Client: The target is a bacterial DUF4276 family protein, with this sequence: MTTKGPAKDLVVLVADKNTEFALKGLLTRRTHALRIRPITFDVFVHIERDPGCLRRAPDFLRPHSTRYNHALVMFDRDGCGQEHKERVDLEQQVEEQLAQSGWDNRSAAVVLDPELEIWVWSDSPHVETTLGWSNRVPGLRSWLVNSGLLGESDVKPRDPKLAVEEALRVARKPRSSNLYQQLALSVGFESCSDAAFQKLKKLLNTWFPAVST

The starting design is a 75-residue minibinder: NRALEESRRNQSLLREAISMIERKLARAAARAAAGEGDGEDDQEEDRGNRAQVRQYRSLLRQHEQEERDALEAMQ

In silico complex, binder last:
């Protein structure tokens, strides 16, 4: 006979290792910046990646519904198979399916538009450091503009993943999922103005408020 | 009765998920045997997939136990 332990706070379904590593870094080491209490959580990567998260999240998460208090699904709009839909419409579609699949009002979806790397690009000085651009001339932003990867009037690159990949290539720094964890730990994404990130923060604050009263 | 139905539904969902991951692992093994694998990234993905199979098999055993408990309570 086995006794079921207390439920964990959160189960997360993501589409790839980079998002998994970034989220683990954020949730383990940046709880103060997110204004949440420490939480217990697990992260799973869907084998079918973004399309699997979009189409099959209820099936993958239903067996977990009594073992976690909340469920979160995250995937990129780019590559999900319904890129013609807006971010919020894709989120609503998944949230409605989860609500009907044992989660009721305990679940949410956050769609990254276009992709995770949009969160990397902020004005934090840690972005340059983490991407291997400390002490380089010209600096990272000037180089992005000069290379055509960032428009002179743009806040963020239009192709955020390409911009990250090229910055790392020039700095001779290897790409890895661990880099995304490092970005979450050092940059923390706390200055990110992206609508999907703001939704994530609000969900976490609502579910796991920092004050114990 | 409802607990039994839910337990059996969860078992079916977990078996399907395990089968999907195991088929992907089998295809990766076939590519590696044919000399077509991509080294470190493929090996890291395979480790992640194997870990997920282990997690899902552990969860499957828990739901199988829940089914046995539900059947025993009906006696």

Consultant: However plausible they seem, the structures and binding effects discussed here are all predictions, not measurements.

Client: What does the first trial, Lys24Ile in the binder's first helix, do?

Consultant: Predicted binding is much weaker. Binder Lys24 sits near the target's Arg49, so removing its positive charge might look attractive, yet with isoleucine the binder has no reliable placement. The contacts don't explain the loss. The starting design remains the template, meaning the best design so far, on which each substitution is made.

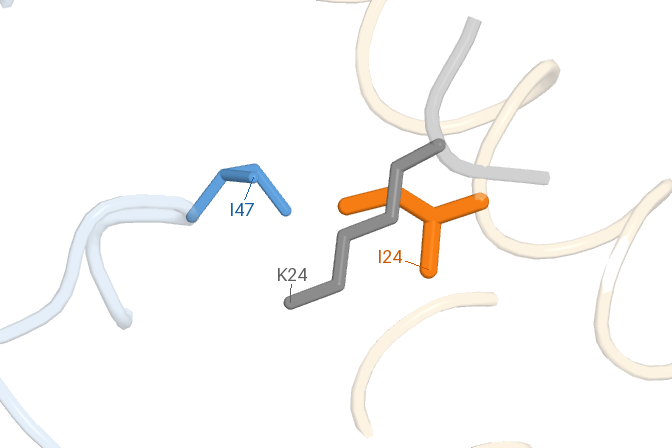
Lys24Ile beside target Ile47, with the old side chain in gray, the new one in orange and the target in blue. Only one of the repeated predictions is pictured each time, with dashes for its possible hydrogen bonds; the text counts only contacts that most of the models share.

Client: And Glu45Lys, in the binder's second helix?

Consultant: Computed binding goes down sharply. Glu45 forms a salt bridge with target Arg49, and the lysine variant finds no convincing pose. Reversing the charge probably turns an attraction into a repulsion.

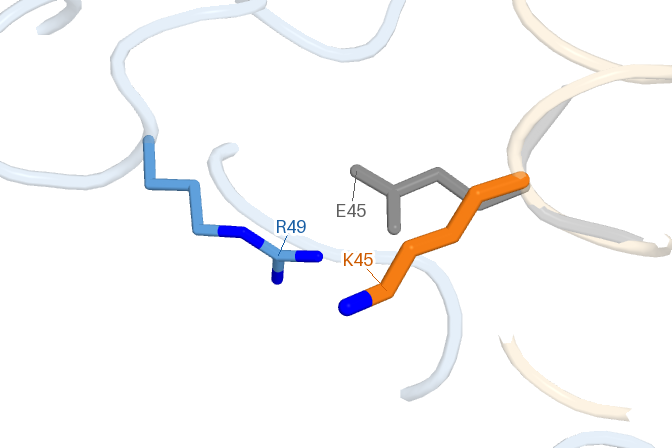
Glu45Lys laid onto the template's pose, near target Arg49.

Client: How does Gln55Leu fare?

Consultant: It is predicted to be harmful. Binder Gln55 rests against the ring of target Phe44. Leucine is ordinarily a reasonable partner for an aromatic ring, but here the binding mode becomes uncertain. Perhaps the polar amide suits a spot that is partly exposed to water.

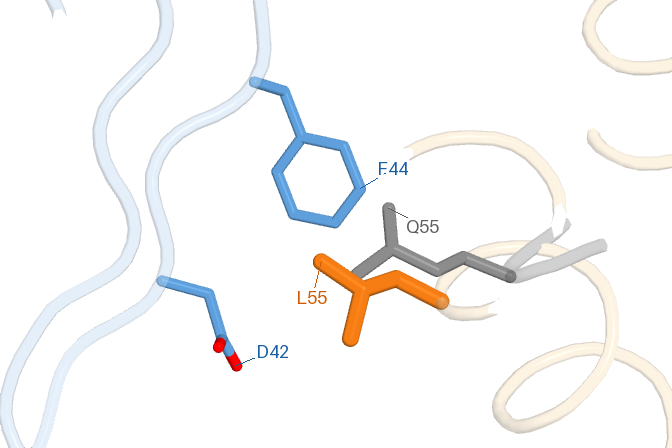
Gln55Leu with target Asp42 and Phe44.

Client: What about Leu59Val, one turn farther along?

Consultant: Predicted affinity decreases. Binder Leu59 nestles against target Pro63, His64 and Arg67, whereas the valine variant cannot be placed with confidence. Valine is shorter and less comfortable in a helix, so it may fail to fill that space.

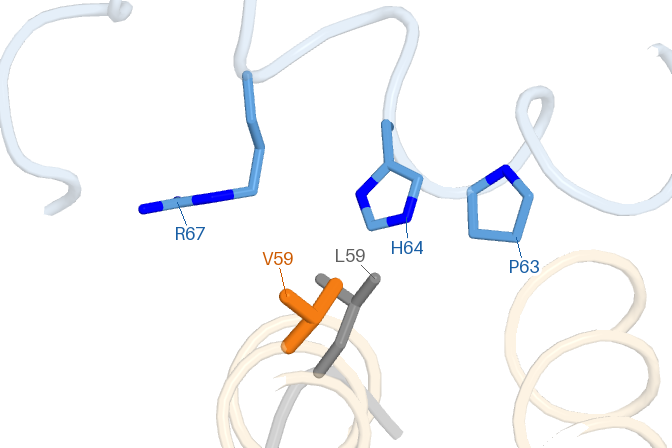
Leu59Val with target Pro63, His64 and Arg67.

Client: What happens with Glu66Asp?

Consultant: Predicted binding is far weaker. Binder Glu66 only grazes target Lys4, yet aspartate leaves the docking unresolved. The charge is the same, so shorter reach or poorer helix formation may matter, though such a faint contact hardly explains so large an effect.

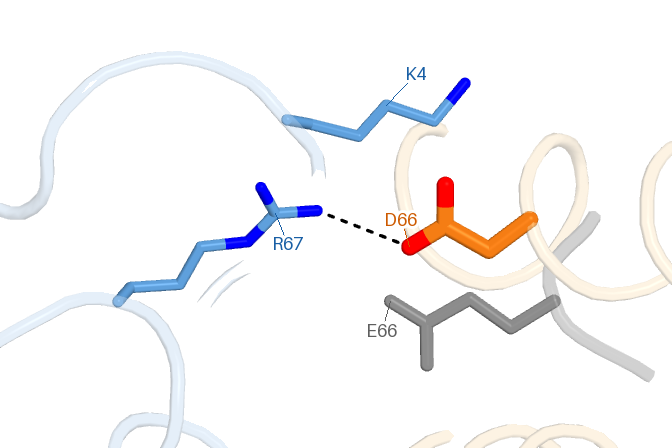
Glu66Asp near target Lys4 and Arg67.

Client: Back on the first helix, what does Glu6Arg do?

Consultant: This substitution is predicted to be strongly deleterious. Binder Glu6 pairs with target Arg62 in a salt bridge. Arginine would put two positive charges face to face, which may be why no dependable pose emerges.

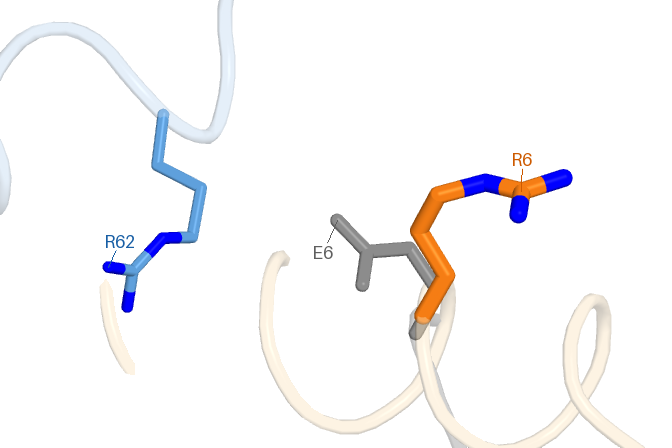
Glu6Arg beside target Arg62.

Client: And Asn10Leu?

Consultant: Computed binding goes down a long way. Binder Asn10 lies against target Pro63, and with leucine the arrangement of the complex is uncertain. Although proline offers a nonpolar ring, the position seems to suit a compact, polar side chain.

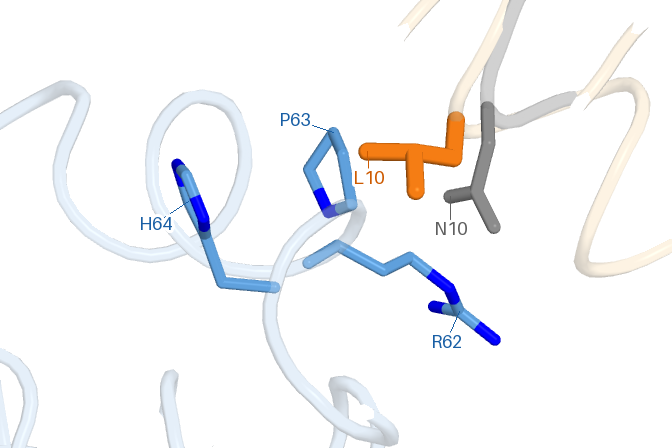
Asn10Leu laid onto the template's pose, with target Arg62, Pro63 and His64.

Client: How does the trial of His63Tyr turn out?

Consultant: Predicted binding is weaker. Binder His63 makes a hydrogen bond to the backbone of target Pro63, while the tyrosine variant has no well-defined placement. Tyrosine can donate a hydrogen bond too, but its hydroxyl lies farther out and probably cannot reproduce the geometry.

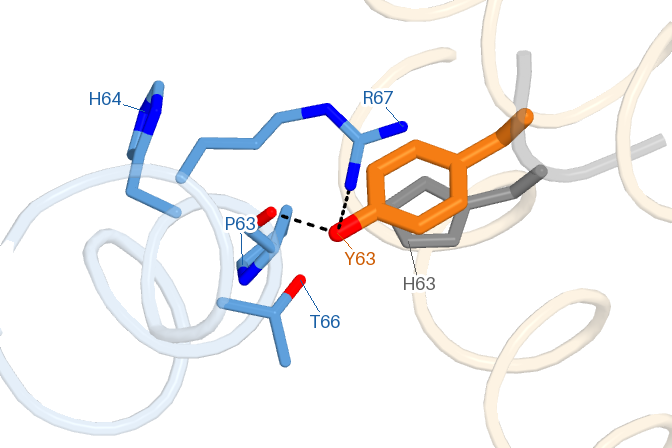
His63Tyr with target Pro63, His64, Thr66 and Arg67.

Client: What does Gln55Tyr give?

Consultant: Predicted affinity decreases steeply. Glutamine's contact with target Phe44 gives way to an unsettled pose, with no dependable ring stacking. Since both leucine and tyrosine do worse here, binder position 55 may need a slim, flexible, polar side chain.

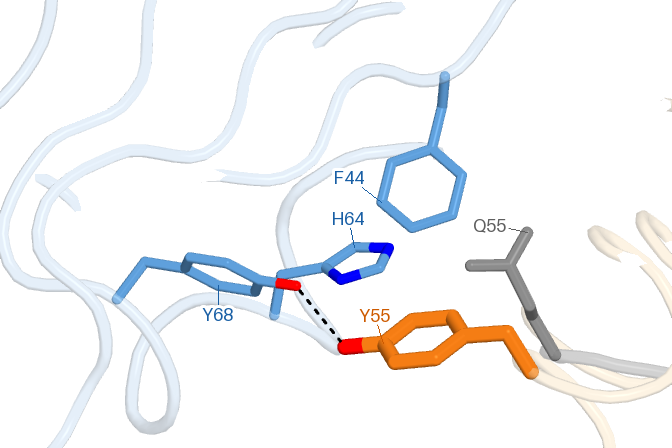
Gln55Tyr with target Phe44, His64 and Tyr68.

Client: And Leu59Ala?

Consultant: It is predicted to be very harmful. Alanine lacks most of the surface that leucine presents to target Pro63, His64 and Arg67, and the binder loses its clear placement. The penalty grows from valine to alanine, which suggests that filling this space matters.

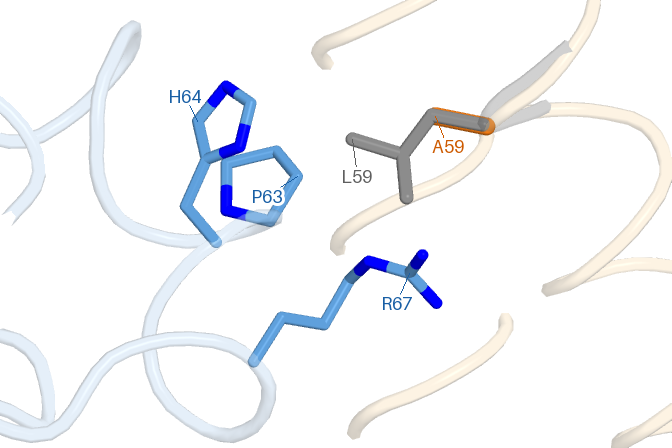
Leu59Ala laid onto the template's pose, with target Pro63, His64 and Arg67.

Client: What is the effect of Gln62Glu?

Consultant: Computed binding goes up. Binder Gln62 makes a hydrogen bond to target Arg67, and glutamate turns that into a salt bridge. The two side chains are almost the same shape, so the gain plausibly comes from adding a complementary charge without disturbing the fit. This variant becomes the template.

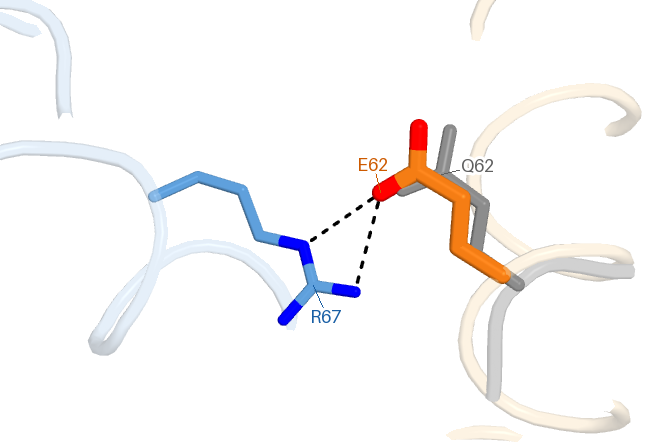
Gln62Glu beside target Arg67.

Client: On that template, what does Glu66Tyr do?

Consultant: Predicted binding is much weaker. Binder Glu66 now forms salt bridges with target Lys4 and Arg67. Neutral tyrosine can make neither, a likely reason that the variant has no trustworthy pose. Glu66 stays.

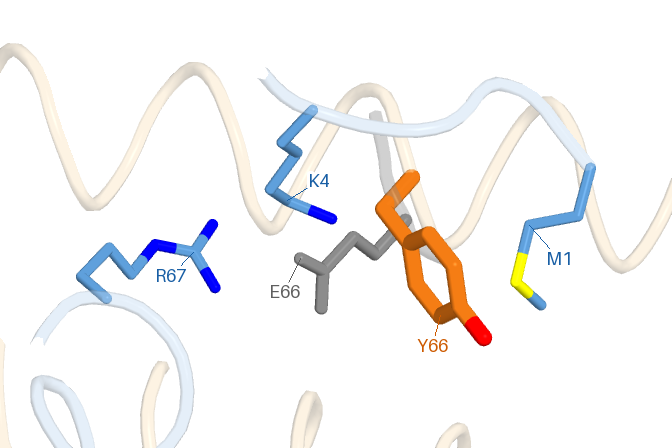
Glu66Tyr laid onto the template's pose, near target Met1, Lys4 and Arg67.

Client: How about Ala51Arg, on the second helix?

Consultant: Predicted affinity increases. Binder Ala51 has no consistent contact with the target, while arginine comes near the target's Lys24, a like charge that would not explain a gain. Elsewhere, binder Glu44 picks up a contact with target Phe21, so the benefit may be indirect. Arg51 joins Glu62 in the template.

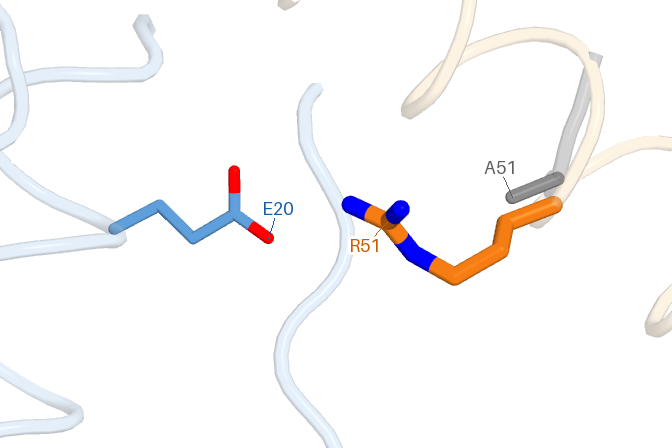
Ala51Arg with target Glu20.

Client: What comes of Asn10Tyr?

Consultant: It is predicted to be strongly deleterious. Tyrosine keeps asparagine's contact with target Pro63, leans on target Phe60, and makes hydrogen bonds to that residue's backbone and to target His64. But the pose shifts. Binder Ala17, Glu40 and Glu44 gain contacts with target Ile47, Pro174 and Ser176, respectively, while binder Leu13 loses target Arg62 and Pro63, and binder Leu14 also loses Pro63. The new contacts apparently cannot repay the lost leucine packing, and the template keeps Asn10.

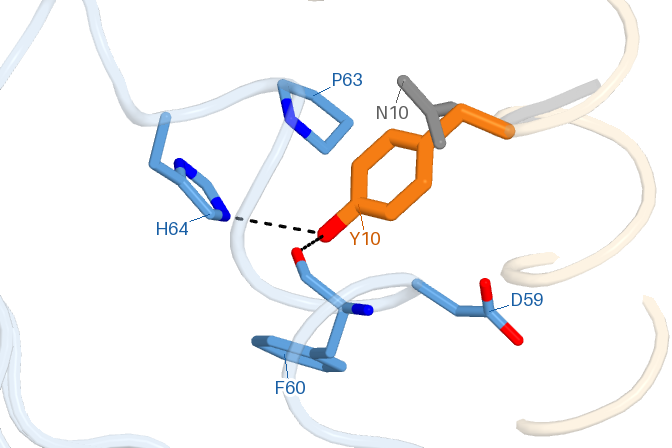
Asn10Tyr with the old binder laid onto the new pose, showing target Asp59, Phe60, Pro63 and His64.

Client: How does Glu66Tyr behave with Arg51 present?

Consultant: Again, computed binding goes down sharply. In this template binder Glu66 touches target Thr2 as well as bridging to Lys4 and Arg67, and tyrosine once more leaves the placement in doubt. The same result in both backgrounds supports a need for glutamate here.

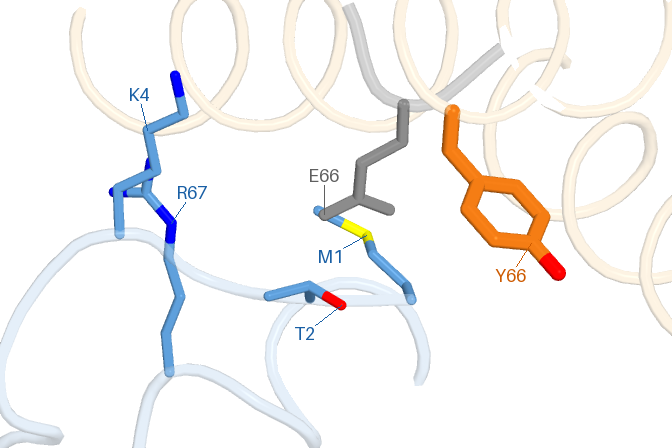
Glu66Tyr near target Met1, Thr2, Lys4 and Arg67.

Client: What about Tyr56Leu?

Consultant: Predicted binding is much stronger. Binder Tyr56 sits against target Phe44 and Phe60, whereas leucine keeps only Phe44, and binder Glu44 loses its contact with target Phe21. Those losses don't explain the gain. One possibility is that a smaller nonpolar side chain lets the helix seat more comfortably, with no hydroxyl to accommodate. Leu56 is carried into the template.

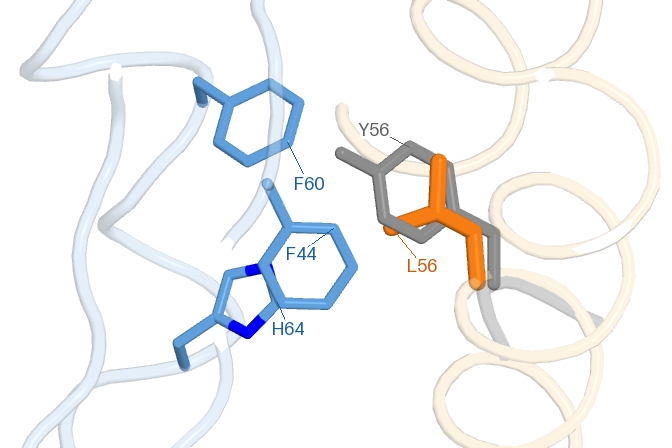
Tyr56Leu with target Phe44, Phe60 and His64.

Client: And Arg51Lys?

Consultant: That substitution is predicted to be neutral. In the current template, binder Arg51 has a salt bridge to target Glu20 while remaining near target Lys24. Lysine keeps the like-charge neighbor and loses the bridge, which suggests that this particular bridge contributes little. The template retains arginine.

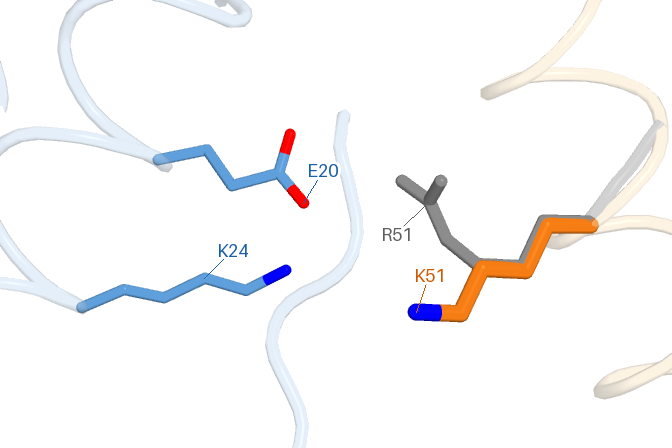
Arg51Lys with target Glu20 and Lys24.

Client: What does Glu44Asp do?

Consultant: Predicted affinity is essentially unchanged. Binder Glu44 forms a salt bridge with target Lys17, which the shorter aspartate only just reaches. The pairing may be worth little because water competes for both charges. Glu44 stays in the template.

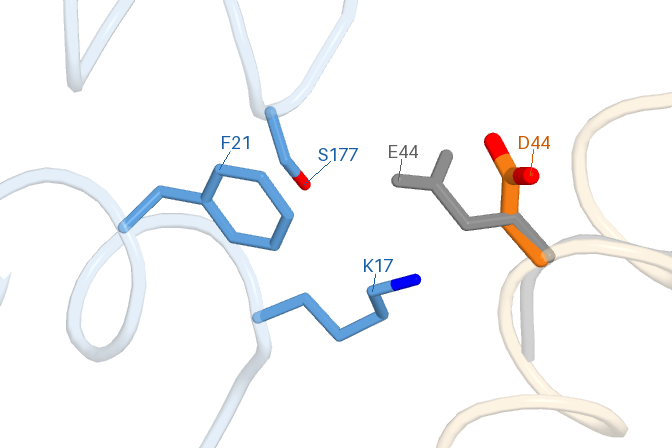
Glu44Asp with target Lys17, Phe21 and Ser177.

Client: Which design is best overall?

Consultant: It is Ala51Arg/Tyr56Leu/Gln62Glu, with a confidently modelled interface and much stronger predicted binding than the start. Its sequence is: NRALEESRRNQSLLREAISMIERKLARAAARAAAGEGDGEDDQEEDRGNRRQVRQLRSLLREHEQEERDALEAMQ

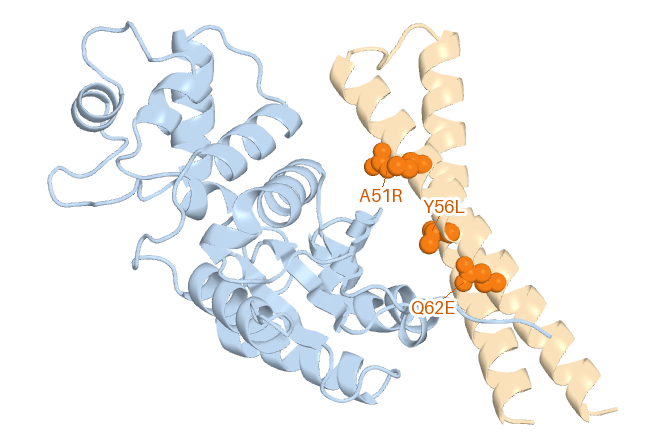
The whole final complex, with the target in pale blue, the binder in pale orange and the side chains of Ala51Arg/Tyr56Leu/Gln62Glu as orange spheres.

Client: So what does this target want from a binder?

Consultant: The predictions favor well-fitted nonpolar packing around target Pro63 and Phe44. Binder Leu13, Leu14 and Leu59 surround the proline, with compact Asn10 alongside and His63 bonding to its backbone. At target Phe44, they favor leucine over tyrosine at binder position 56, and glutamine at 55. Binder Gln52 also meets that ring and bonds to the backbone of target Val45, while binder Met20 and Ile21 cover target Ile47, though no trial varies these three or Leu13 and Leu14.

Around that core, the predictions favor glutamates facing the target's positive charges: binder positions 62 and 66 toward Arg67, and 6 and 45 kept acidic, although their starting salt bridges are not evident in the final complex. Binder Lys24, which ends up against target Ile47, is preferred to isoleucine. There is more freedom at binder position 51, where arginine and lysine do about equally well, and at 44, which accepts either acid.

The changes to avoid, as modelled, are reversing the charge at binder position 6 or 45, shrinking Leu59, shortening Glu66, putting leucine or tyrosine at 10 or 55, and putting tyrosine at 63 or 66. Overall, the predictions favor side chains that preserve the binder's seating on the target over those that add contacts at its expense.